The target is the Sigma-70-like protein from Chitinophaga polysaccharea.

Target sequence: MEHSDLYNEAKLLLQIAAGEEASFSILVDRYWPRVYGHALAYAKSQHTAEEVTQDVFMDLWHNREKLPAIDRWVDMAKARQLKYGN

Starting minibinder sequence: DEELEELAEELIELILLFMLFQKLVEKLVKEKAKGGEKKVKEIEKKMEELIDEMEEKIVEVMDKLEEIEES

Folding the sequences together gives this model.
């Protein structure tokens, strides 16, 4: 029982990739405040921040089949960093 | 397996930050079209802060991946 929470994040990625909406809802509940906080700092409006945050999670859902390719996401983030950070 | 769970948490956050950055780029383009130069500069400052946060996460993810690959 204690270790079920420790496996949840890795399992959530696989379950979401398989199309499990319940697993997606769990991810949204867990990470919504963090994404929303960043969006609010940008948007300065609760309405816009909610729209941006919802768009982020909807994009994740629409691209869910790519979630198990973790190193691909790391490579994409590194490419963006090289482009903008030097 | 605890290392794998920590890696998964960091990757989820990195993925979400990356996707949020993409949405901010889209908004930046729209604000430039409106001619809102002050808003554009505010958005650019927030994007730089987000890039710094992403850089920290990338380093953490890369360090954890190297530890797992050596195991």
């Amino acid at each position: 029982m204690e270790h079920s929470d420790l496996y949840n994040e890795a399992k959530l990625l696989l379950q979401i990739a398989a199309g499990e909406e319940a697993s997606f809802s769990i991810l949204v509940d867990r990470y919504w405040p963090r994404v929303y906080g960043h969006a609010l700092a940008y948007a300065k409006s609760q309405h816009t921040a909610e729209e941006v945050t919802q768009d982020v999670f909807m994009d994740l859902w629409h691209n869910r089949e790519k979630l198990p390719a973790i190193d691909r996401w790391v490579d994409m983030a590194k490419a963006r960093q090289l482009k903008y950070g030097n | 397996d605890e290392e794998l769970e920590e890696l998964a948490e960091e990757l989820i956050e990195l993925i979400l930050l990356f996707m949020l950055f993409q949405k901010l780029v889209e908004k930046l383009v729209k604000e430039k079209a409106k001619g809102g130069e002050k808003k554009v500069k505010e958005i650019e400052k927030k994007m730089e802060e987000l890039i710094d946060e992403m850089e920290e996460k990338i380093v953490e993810v890369m360090d954890k991946l190297e530890e797992i690959e050596e195991s």

Nothing here rests on measurement; every structure and outcome is a computed prediction.

## Binder position 16

Is lysine in place of Leu16 predicted to improve, impair or maintain binding?

Result: It is predicted to impair binding, so the starting design remains the incumbent. Leu16, on the binder's first helix, rests against target Tyr31, Val35 and Phe57, whereas the mutant cannot be placed reliably on the target. Burying a charge in this nonpolar patch is probably costly.

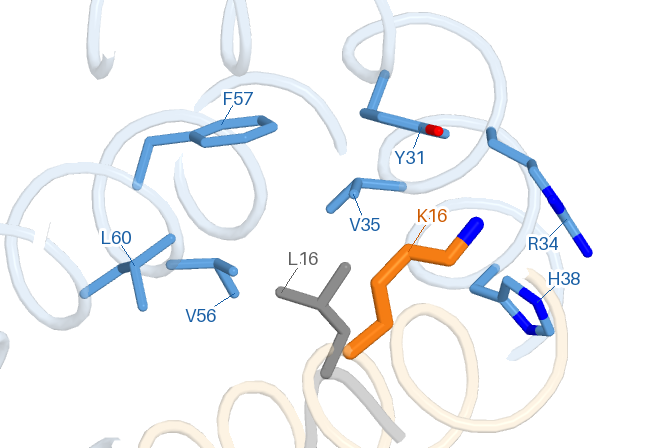
Lysine (orange) in place of Leu16 (gray), with target residues including Tyr31, Val35 and Phe57 in blue. These views use one predicted model apiece and draw its polar contacts as dashes; the text follows the consensus of the predictions, so the two can differ.

## Binder positions 8 and 69

True or false: with isoleucine in place of Ala8 and alanine in place of Glu69, is the mutant predicted to bind less tightly than the incumbent?

Result: False; it is predicted to bind more tightly, and both mutations are kept. Ala8 sits against target Glu9 and Ala10, while Ile8 only grazes these and Leu13. On the second helix, Ala69 meets target Met76, where Glu69 has no stable partner. The binder also shifts, so neither mutation can be credited alone.

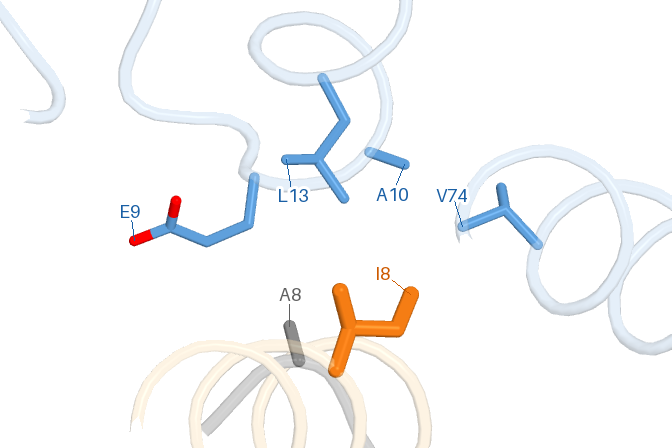
Isoleucine in place of Ala8 near target Glu9, Ala10, Leu13 and Val74, with the old binder laid onto the new pose.

## Binder positions 5, 8 and 20

Are histidine in place of Glu5, valine in place of Ile8 and isoleucine in place of Leu20 likely to harm binding?

Result: Yes, they are predicted to be very harmful, and the incumbent stays. Glu5 and Ile8 touch the target lightly, but Leu20 nestles among target Val35, His38, Ala39, Val52 and Val56. The mutant has no dependable docked structure. Isoleucine, branching nearer the backbone, may fit that pocket poorly, though the other mutations could share the blame.

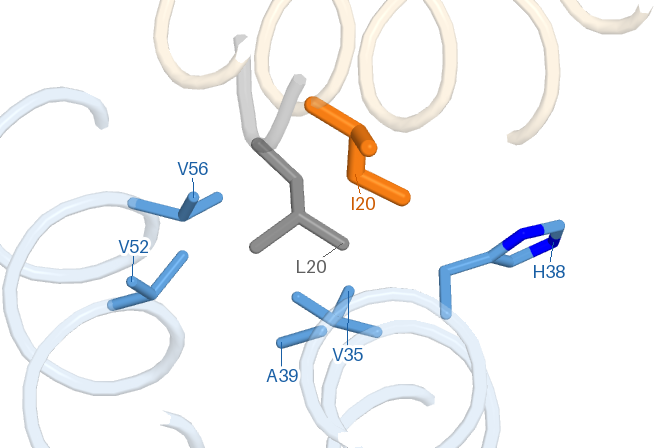
Isoleucine in place of Leu20, with target Val35, His38, Ala39, Val52 and Val56.

## Binder position 46

Would you expect tryptophan in place of Lys46 to improve, impair or maintain binding?

Result: It is predicted to improve binding and is carried forward. Lys46 makes no lasting contact in the incumbent, whereas Trp46 lies against target Ala39, Tyr42 and Ala43. Its broad ring plausibly gives the second helix a nonpolar anchor. The binder moves too, bringing its Leu7 to target Val74 and its Leu11 back to target Ile70.

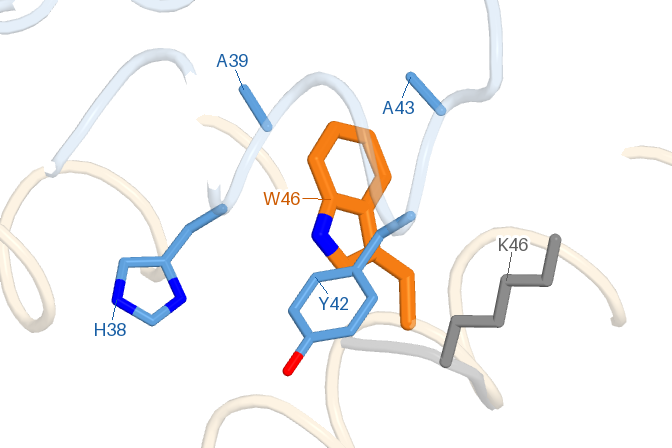
Tryptophan in place of Lys46 near target Ala39, Tyr42 and Ala43, with the old binder laid onto the new pose.

## Binder positions 9, 15 and 17

True or false: do arginine in place of Glu9, alanine in place of Ile15 and valine in place of Leu17 weaken predicted binding?

Result: True; predicted binding is weaker, and the incumbent stays. Binder Glu9 sits near the like charge of target Glu9, and arginine turns that pairing into a salt bridge. However, the smaller Ala15 and Val17 only skim target Ile70 and His38, respectively, which their predecessors press against. The lost packing may outweigh the better charge match.

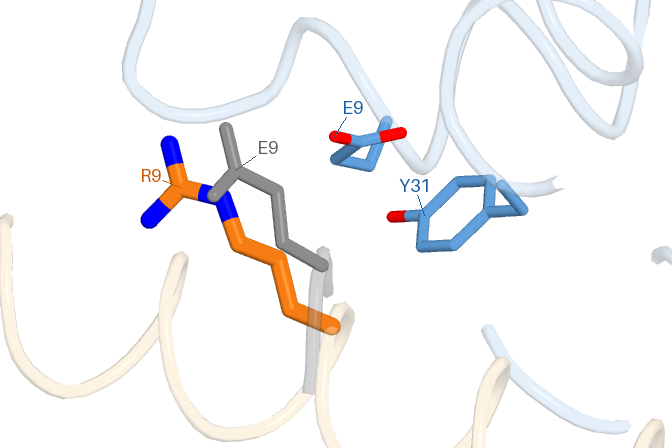
Arginine in place of binder Glu9, with target Glu9 and Tyr31.

## Binder positions 11, 13 and 16

Is binding likely to suffer with asparagine in place of Leu11, phenylalanine in place of Glu13 and arginine in place of Leu16?

Result: Yes, it is expected to suffer severely, and none of the mutations is kept. In the incumbent, Leu11 contacts target Ile70, Trp73 and Val74, Glu13 forms a salt bridge with target Arg34, and Leu16 fills its nonpolar patch. No trustworthy complex emerges for the mutant, perhaps because it removes that bridge while making two hydrophobic positions polar.

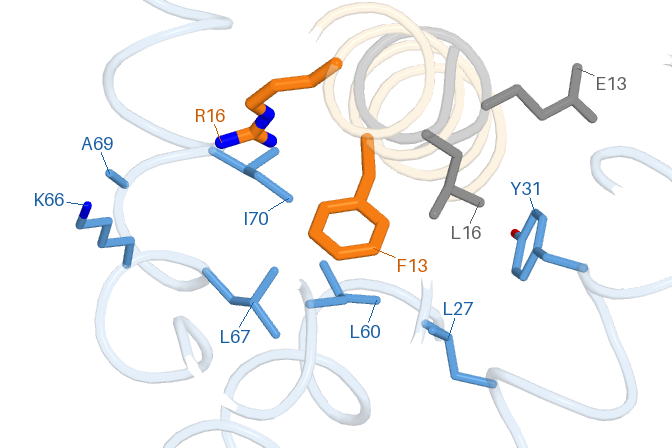
Arginine in place of Leu16 and phenylalanine in place of Glu13, laid onto the earlier pose, with target residues including Tyr31, Leu60 and Ile70.

## Binder position 19

Is leucine in place of Met19 predicted to improve, impair or maintain binding?

Result: It is predicted to improve binding and joins the incumbent. Both side chains contact target Val56, Asp59 and Leu60, so the partners alone do not explain the gain. Leucine is less flexible and may pay less to settle there. Elsewhere, target His38 gains a hydrogen bond with binder Trp46 and loses touch with binder Leu17.

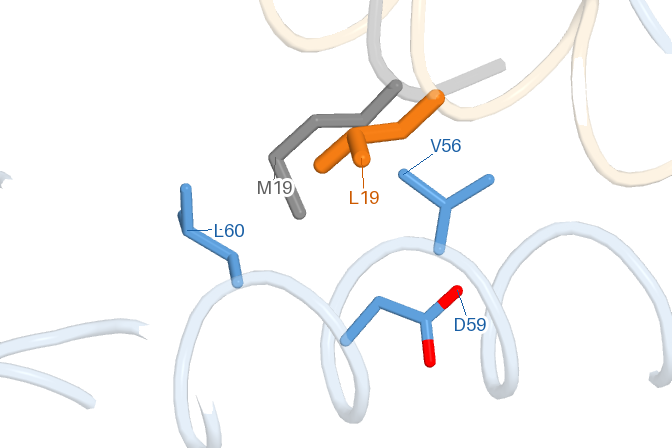
Leucine in place of Met19, with target Val56, Asp59 and Leu60.

## Binder position 61

True or false: with isoleucine in place of Val61, is the mutant expected to bind less tightly than the incumbent?

Result: False; it is expected to bind more tightly and becomes the incumbent. Neither residue touches the target consistently, although binder Glu5 gains a hydrogen bond to the backbone of target Glu9. The cause is unclear; isoleucine may stabilize the binder's second helix.

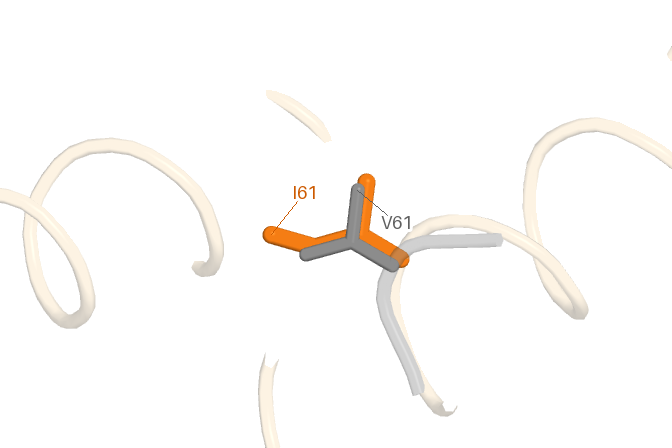
Isoleucine in place of Val61, with no target residue near enough to draw.

## Binder positions 53, 65 and 66

Are phenylalanine in place of Glu53, tryptophan in place of Leu65 and phenylalanine in place of Glu66 likely to harm binding?

Result: No, they are predicted to be beneficial together, and all are kept. Phe53 exchanges a hydrogen bond with target His38 for packing against it. Where Leu65 meets only target Trp73, Trp65 also covers Met76 and Ala77 and hydrogen-bonds to the Trp73 backbone. Glu66 brushes target Gln81, while Phe66 finds no regular partner. Wider aromatic packing may explain the gain, but no mutation is tested separately.

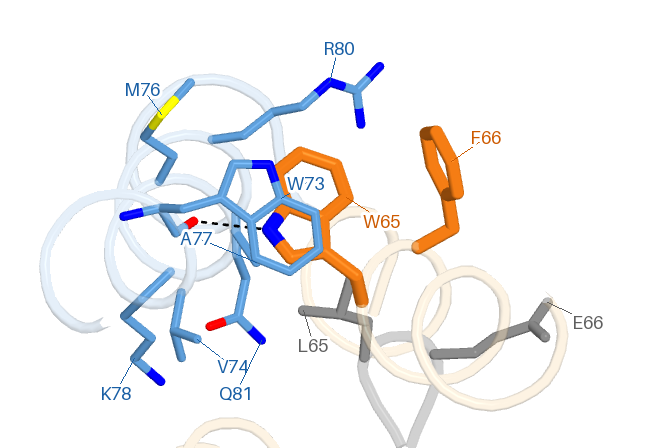
Tryptophan in place of Leu65 and phenylalanine in place of Glu66, with target residues including Trp73, Met76, Ala77 and Gln81.

## Binder position 15

Would you expect methionine in place of Ile15 to improve, impair or maintain binding?

Result: It is expected to impair binding, so Ile15 stays. Isoleucine just reaches target Leu60 and Ile70, while methionine engages both and adds Leu67. Elsewhere, binder Glu5 loses its hydrogen bond to the target backbone, and binder Leu7 and Glu49 part from target Val74 and Tyr42. The longer side chain may gain local contact at the wider interface's expense.

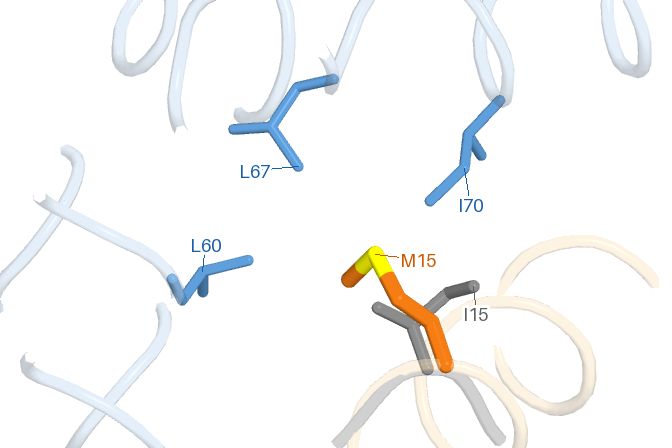
Methionine in place of Ile15, with target Leu60, Leu67 and Ile70.

## Binder position 9

True or false: does aspartate in place of Glu9 weaken predicted binding?

Result: False; predicted binding is roughly equal, and the incumbent stays. Binder Glu9 now forms salt bridges with target Arg30 and Arg34. The shorter aspartate keeps only the Arg34 bridge but hydrogen-bonds to target Tyr31, apparently an even trade. Both acids lie near the like-charged target Glu9.

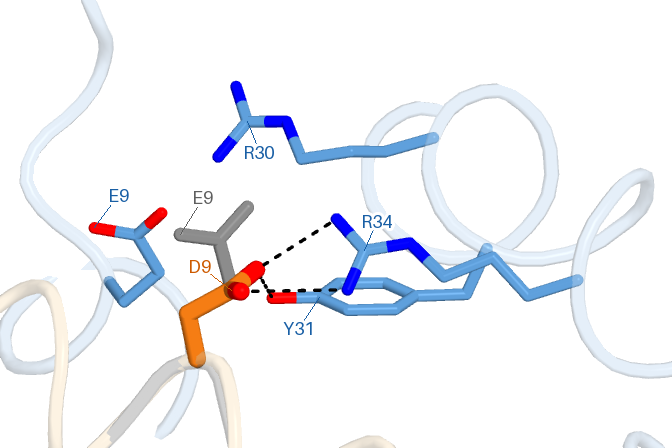
Aspartate in place of binder Glu9, with target Glu9, Arg30, Tyr31 and Arg34.

## Binder positions 4 and 15

Are glutamate in place of Leu4 and methionine in place of Ile15 likely to harm binding?

Result: Yes, they are expected to be very harmful, and neither is kept. Leu4 lies against target Val74 and Lys78; Glu4 gains a salt bridge to Lys78 but gives up Val74. Met15 again contacts target Leu60, Leu67 and Ile70. Since methionine alone costs less, Glu4 probably adds to the damage, its charge pair failing to replace nonpolar packing.

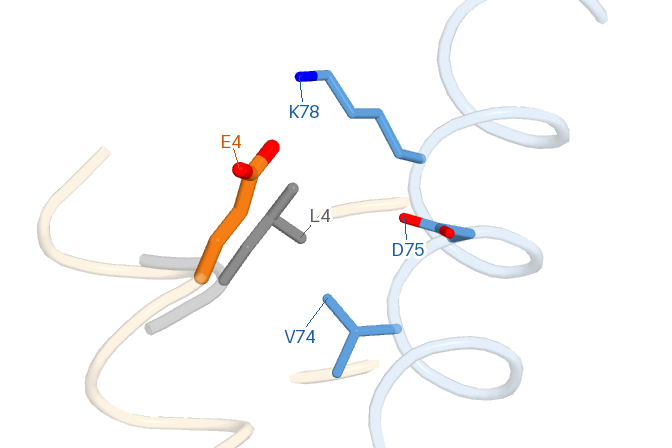
Glutamate in place of Leu4, with target Val74, Asp75 and Lys78.

## Binder position 23

Is arginine in place of Lys23 predicted to improve, impair or maintain binding?

Result: It is predicted to maintain binding, and Lys23 stays. Lysine touches target Val52 and Asp55 and forms a salt bridge with Asp59. Arginine bridges to both aspartates but leaves Val52. Either positive side chain seems to suit this acidic patch.

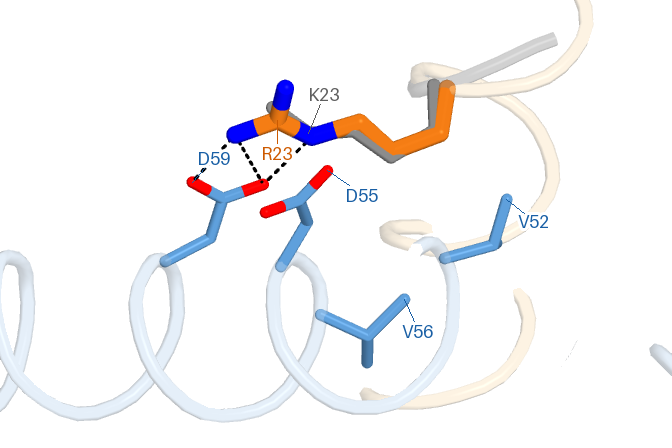
Arginine in place of Lys23, with target Val52, Asp55, Val56 and Asp59.

## Binder position 42

True or false: with arginine in place of Glu42, is the mutant predicted to bind less tightly than the incumbent?

Result: False; computed binding is about the same, and the mutation is not adopted. Glu42 has no persistent target partner, while Arg42 reaches target Lys44. Contact between two flexible, positive side chains probably offers little.

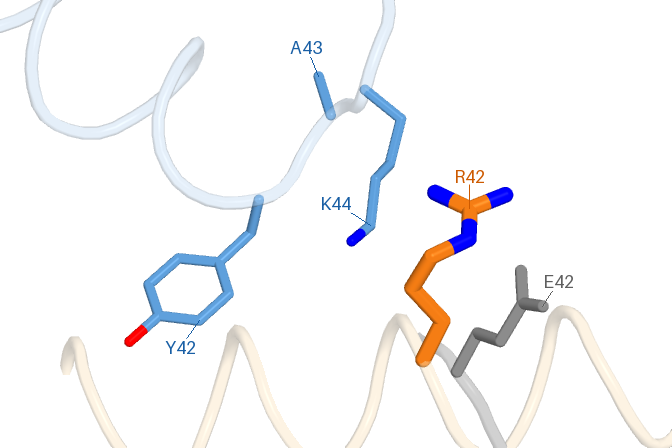
Arginine in place of Glu42, with target Tyr42, Ala43 and Lys44.

## Binder positions 16 and 17

Is tyrosine in place of both Leu16 and Leu17 likely to harm binding?

Result: Yes, it is predicted to do great harm, and both leucines stay. Leu16 is now enclosed by target Tyr31, Val35, Val56, Phe57 and Leu60, and Leu17 leans on target His38. The mutant's placement is uncertain. Tyrosine's bulk and hydroxyl may not suit the pocket around position 16, though position 17 could also contribute.

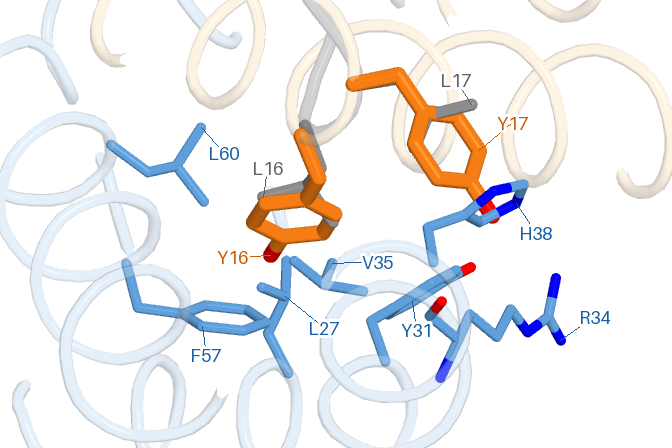
Tyrosines in place of Leu16 and Leu17, laid onto the earlier pose, with target residues including Tyr31, Val35, His38 and Phe57.

## Binder positions 16 and 19

Are tyrosine in place of Leu16 and asparagine in place of Leu19 expected to improve, impair or maintain binding?

Result: They are expected to impair it greatly, and the incumbent stands. Both leucines contact target Val56 and Leu60, and without them no convincing binding arrangement appears. Crowding at position 16 and a polar amide at position 19 are plausible causes that this mutant cannot separate.

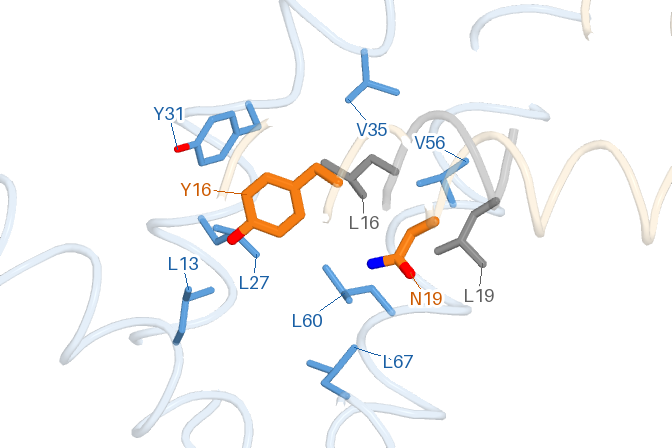
Tyrosine in place of Leu16 and asparagine in place of Leu19, with target residues including Tyr31, Val35, Val56 and Leu60.

## Binder position 49

True or false: does phenylalanine in place of Glu49 weaken predicted binding?

Result: False; predicted binding is roughly unchanged, and Glu49 stays. Either side chain rests on target Tyr42, while in the mutant, binder Trp46 loses its hydrogen bond to that residue's backbone. The added ring appears to bring no net advantage.

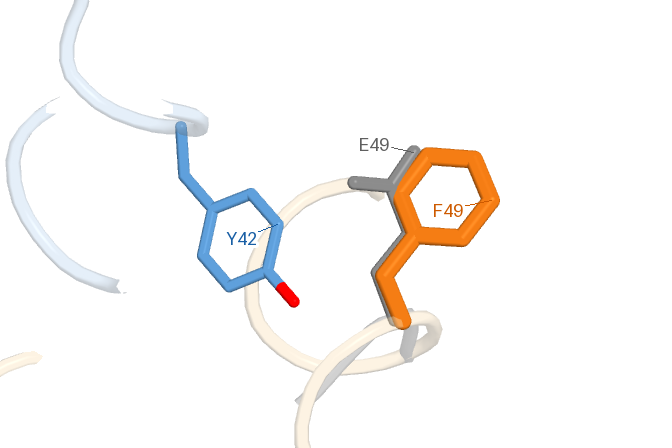
Phenylalanine in place of Glu49, with target Tyr42.

## Binder positions 5 and 7

Are valine in place of Glu5 and phenylalanine in place of Leu7 likely to harm binding?

Result: Yes, they are predicted to be very harmful, and neither is kept. Glu5 hydrogen-bonds to target Asn8 and the backbone of target Glu9; valine's side chain cannot, and meets target Asp5 and Leu6 instead. Phe7 keeps Leu7's contact with target Val74 and adds Trp73 and Ala77, while binder Leu11 and Ile61 lose hold of Trp73. Lost hydrogen bonds, competition for Trp73 or both may be responsible.

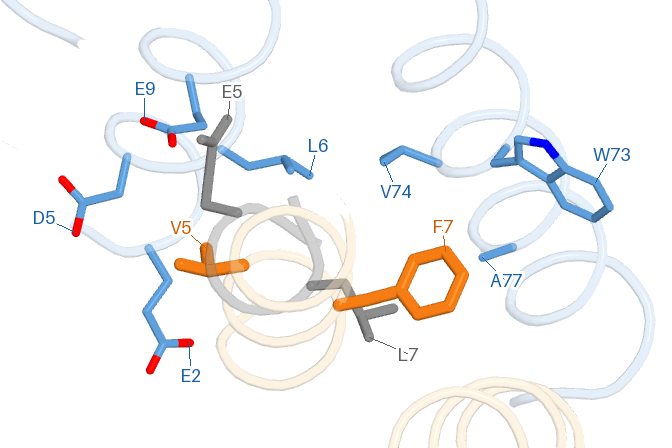
Valine in place of Glu5 and phenylalanine in place of Leu7, with target residues including Asp5, Leu6, Trp73 and Val74.

## What does this target want from a binder?

The best design carries Ile8, Leu19, Trp46, Phe53, Ile61, Trp65, Phe66 and Ala69. It is predicted to bind far better than the starting design, and its interface is modelled with confidence.

Final sequence: DEELEELIEELIELILLFLLFQKLVEKLVKEKAKGGEKKVKEIEKWMEELIDFMEEKIVEIMDKWFEIAES

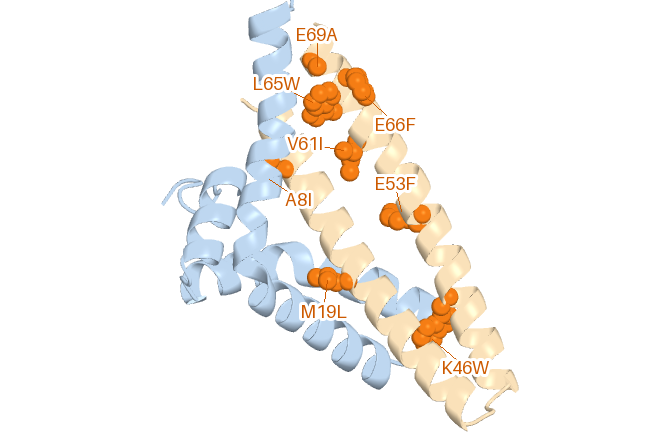
The final complex, with the target pale blue, the binder pale orange and side chains that differ from the start as orange spheres.

On the binder's first helix, the predictions favor medium-sized aliphatic side chains. Leu16 sits among target Tyr31, Val35, Val56, Phe57 and Leu60, flanked by binder Leu19 and Leu20. Binder Leu4, Leu7, Ile8 and Leu11 extend this nonpolar face across target Ile70, Trp73 and Val74.

Around that face they favor polar partners: binder Glu5 to hydrogen-bond near target Asn8, acids at binder positions 9 and 13 for target Arg34, and lysine or arginine at position 23 for target Asp59. On the second helix they favor large aromatics, most clearly Trp46 against target Tyr42 and Ala43. Binder Phe53 on target His38 and binder Trp65 on target Trp73 are supported only as part of a group.

The predictions argue against lysine at binder position 16 and methionine at 15. From combined mutations, they also caution against arginine or tyrosine at 16, polar residues at 4, 11 and 19, and giving up Glu5 or Leu20. An extra salt bridge or broader local contact is not expected to help reliably when existing packing or hydrogen bonds are lost in exchange.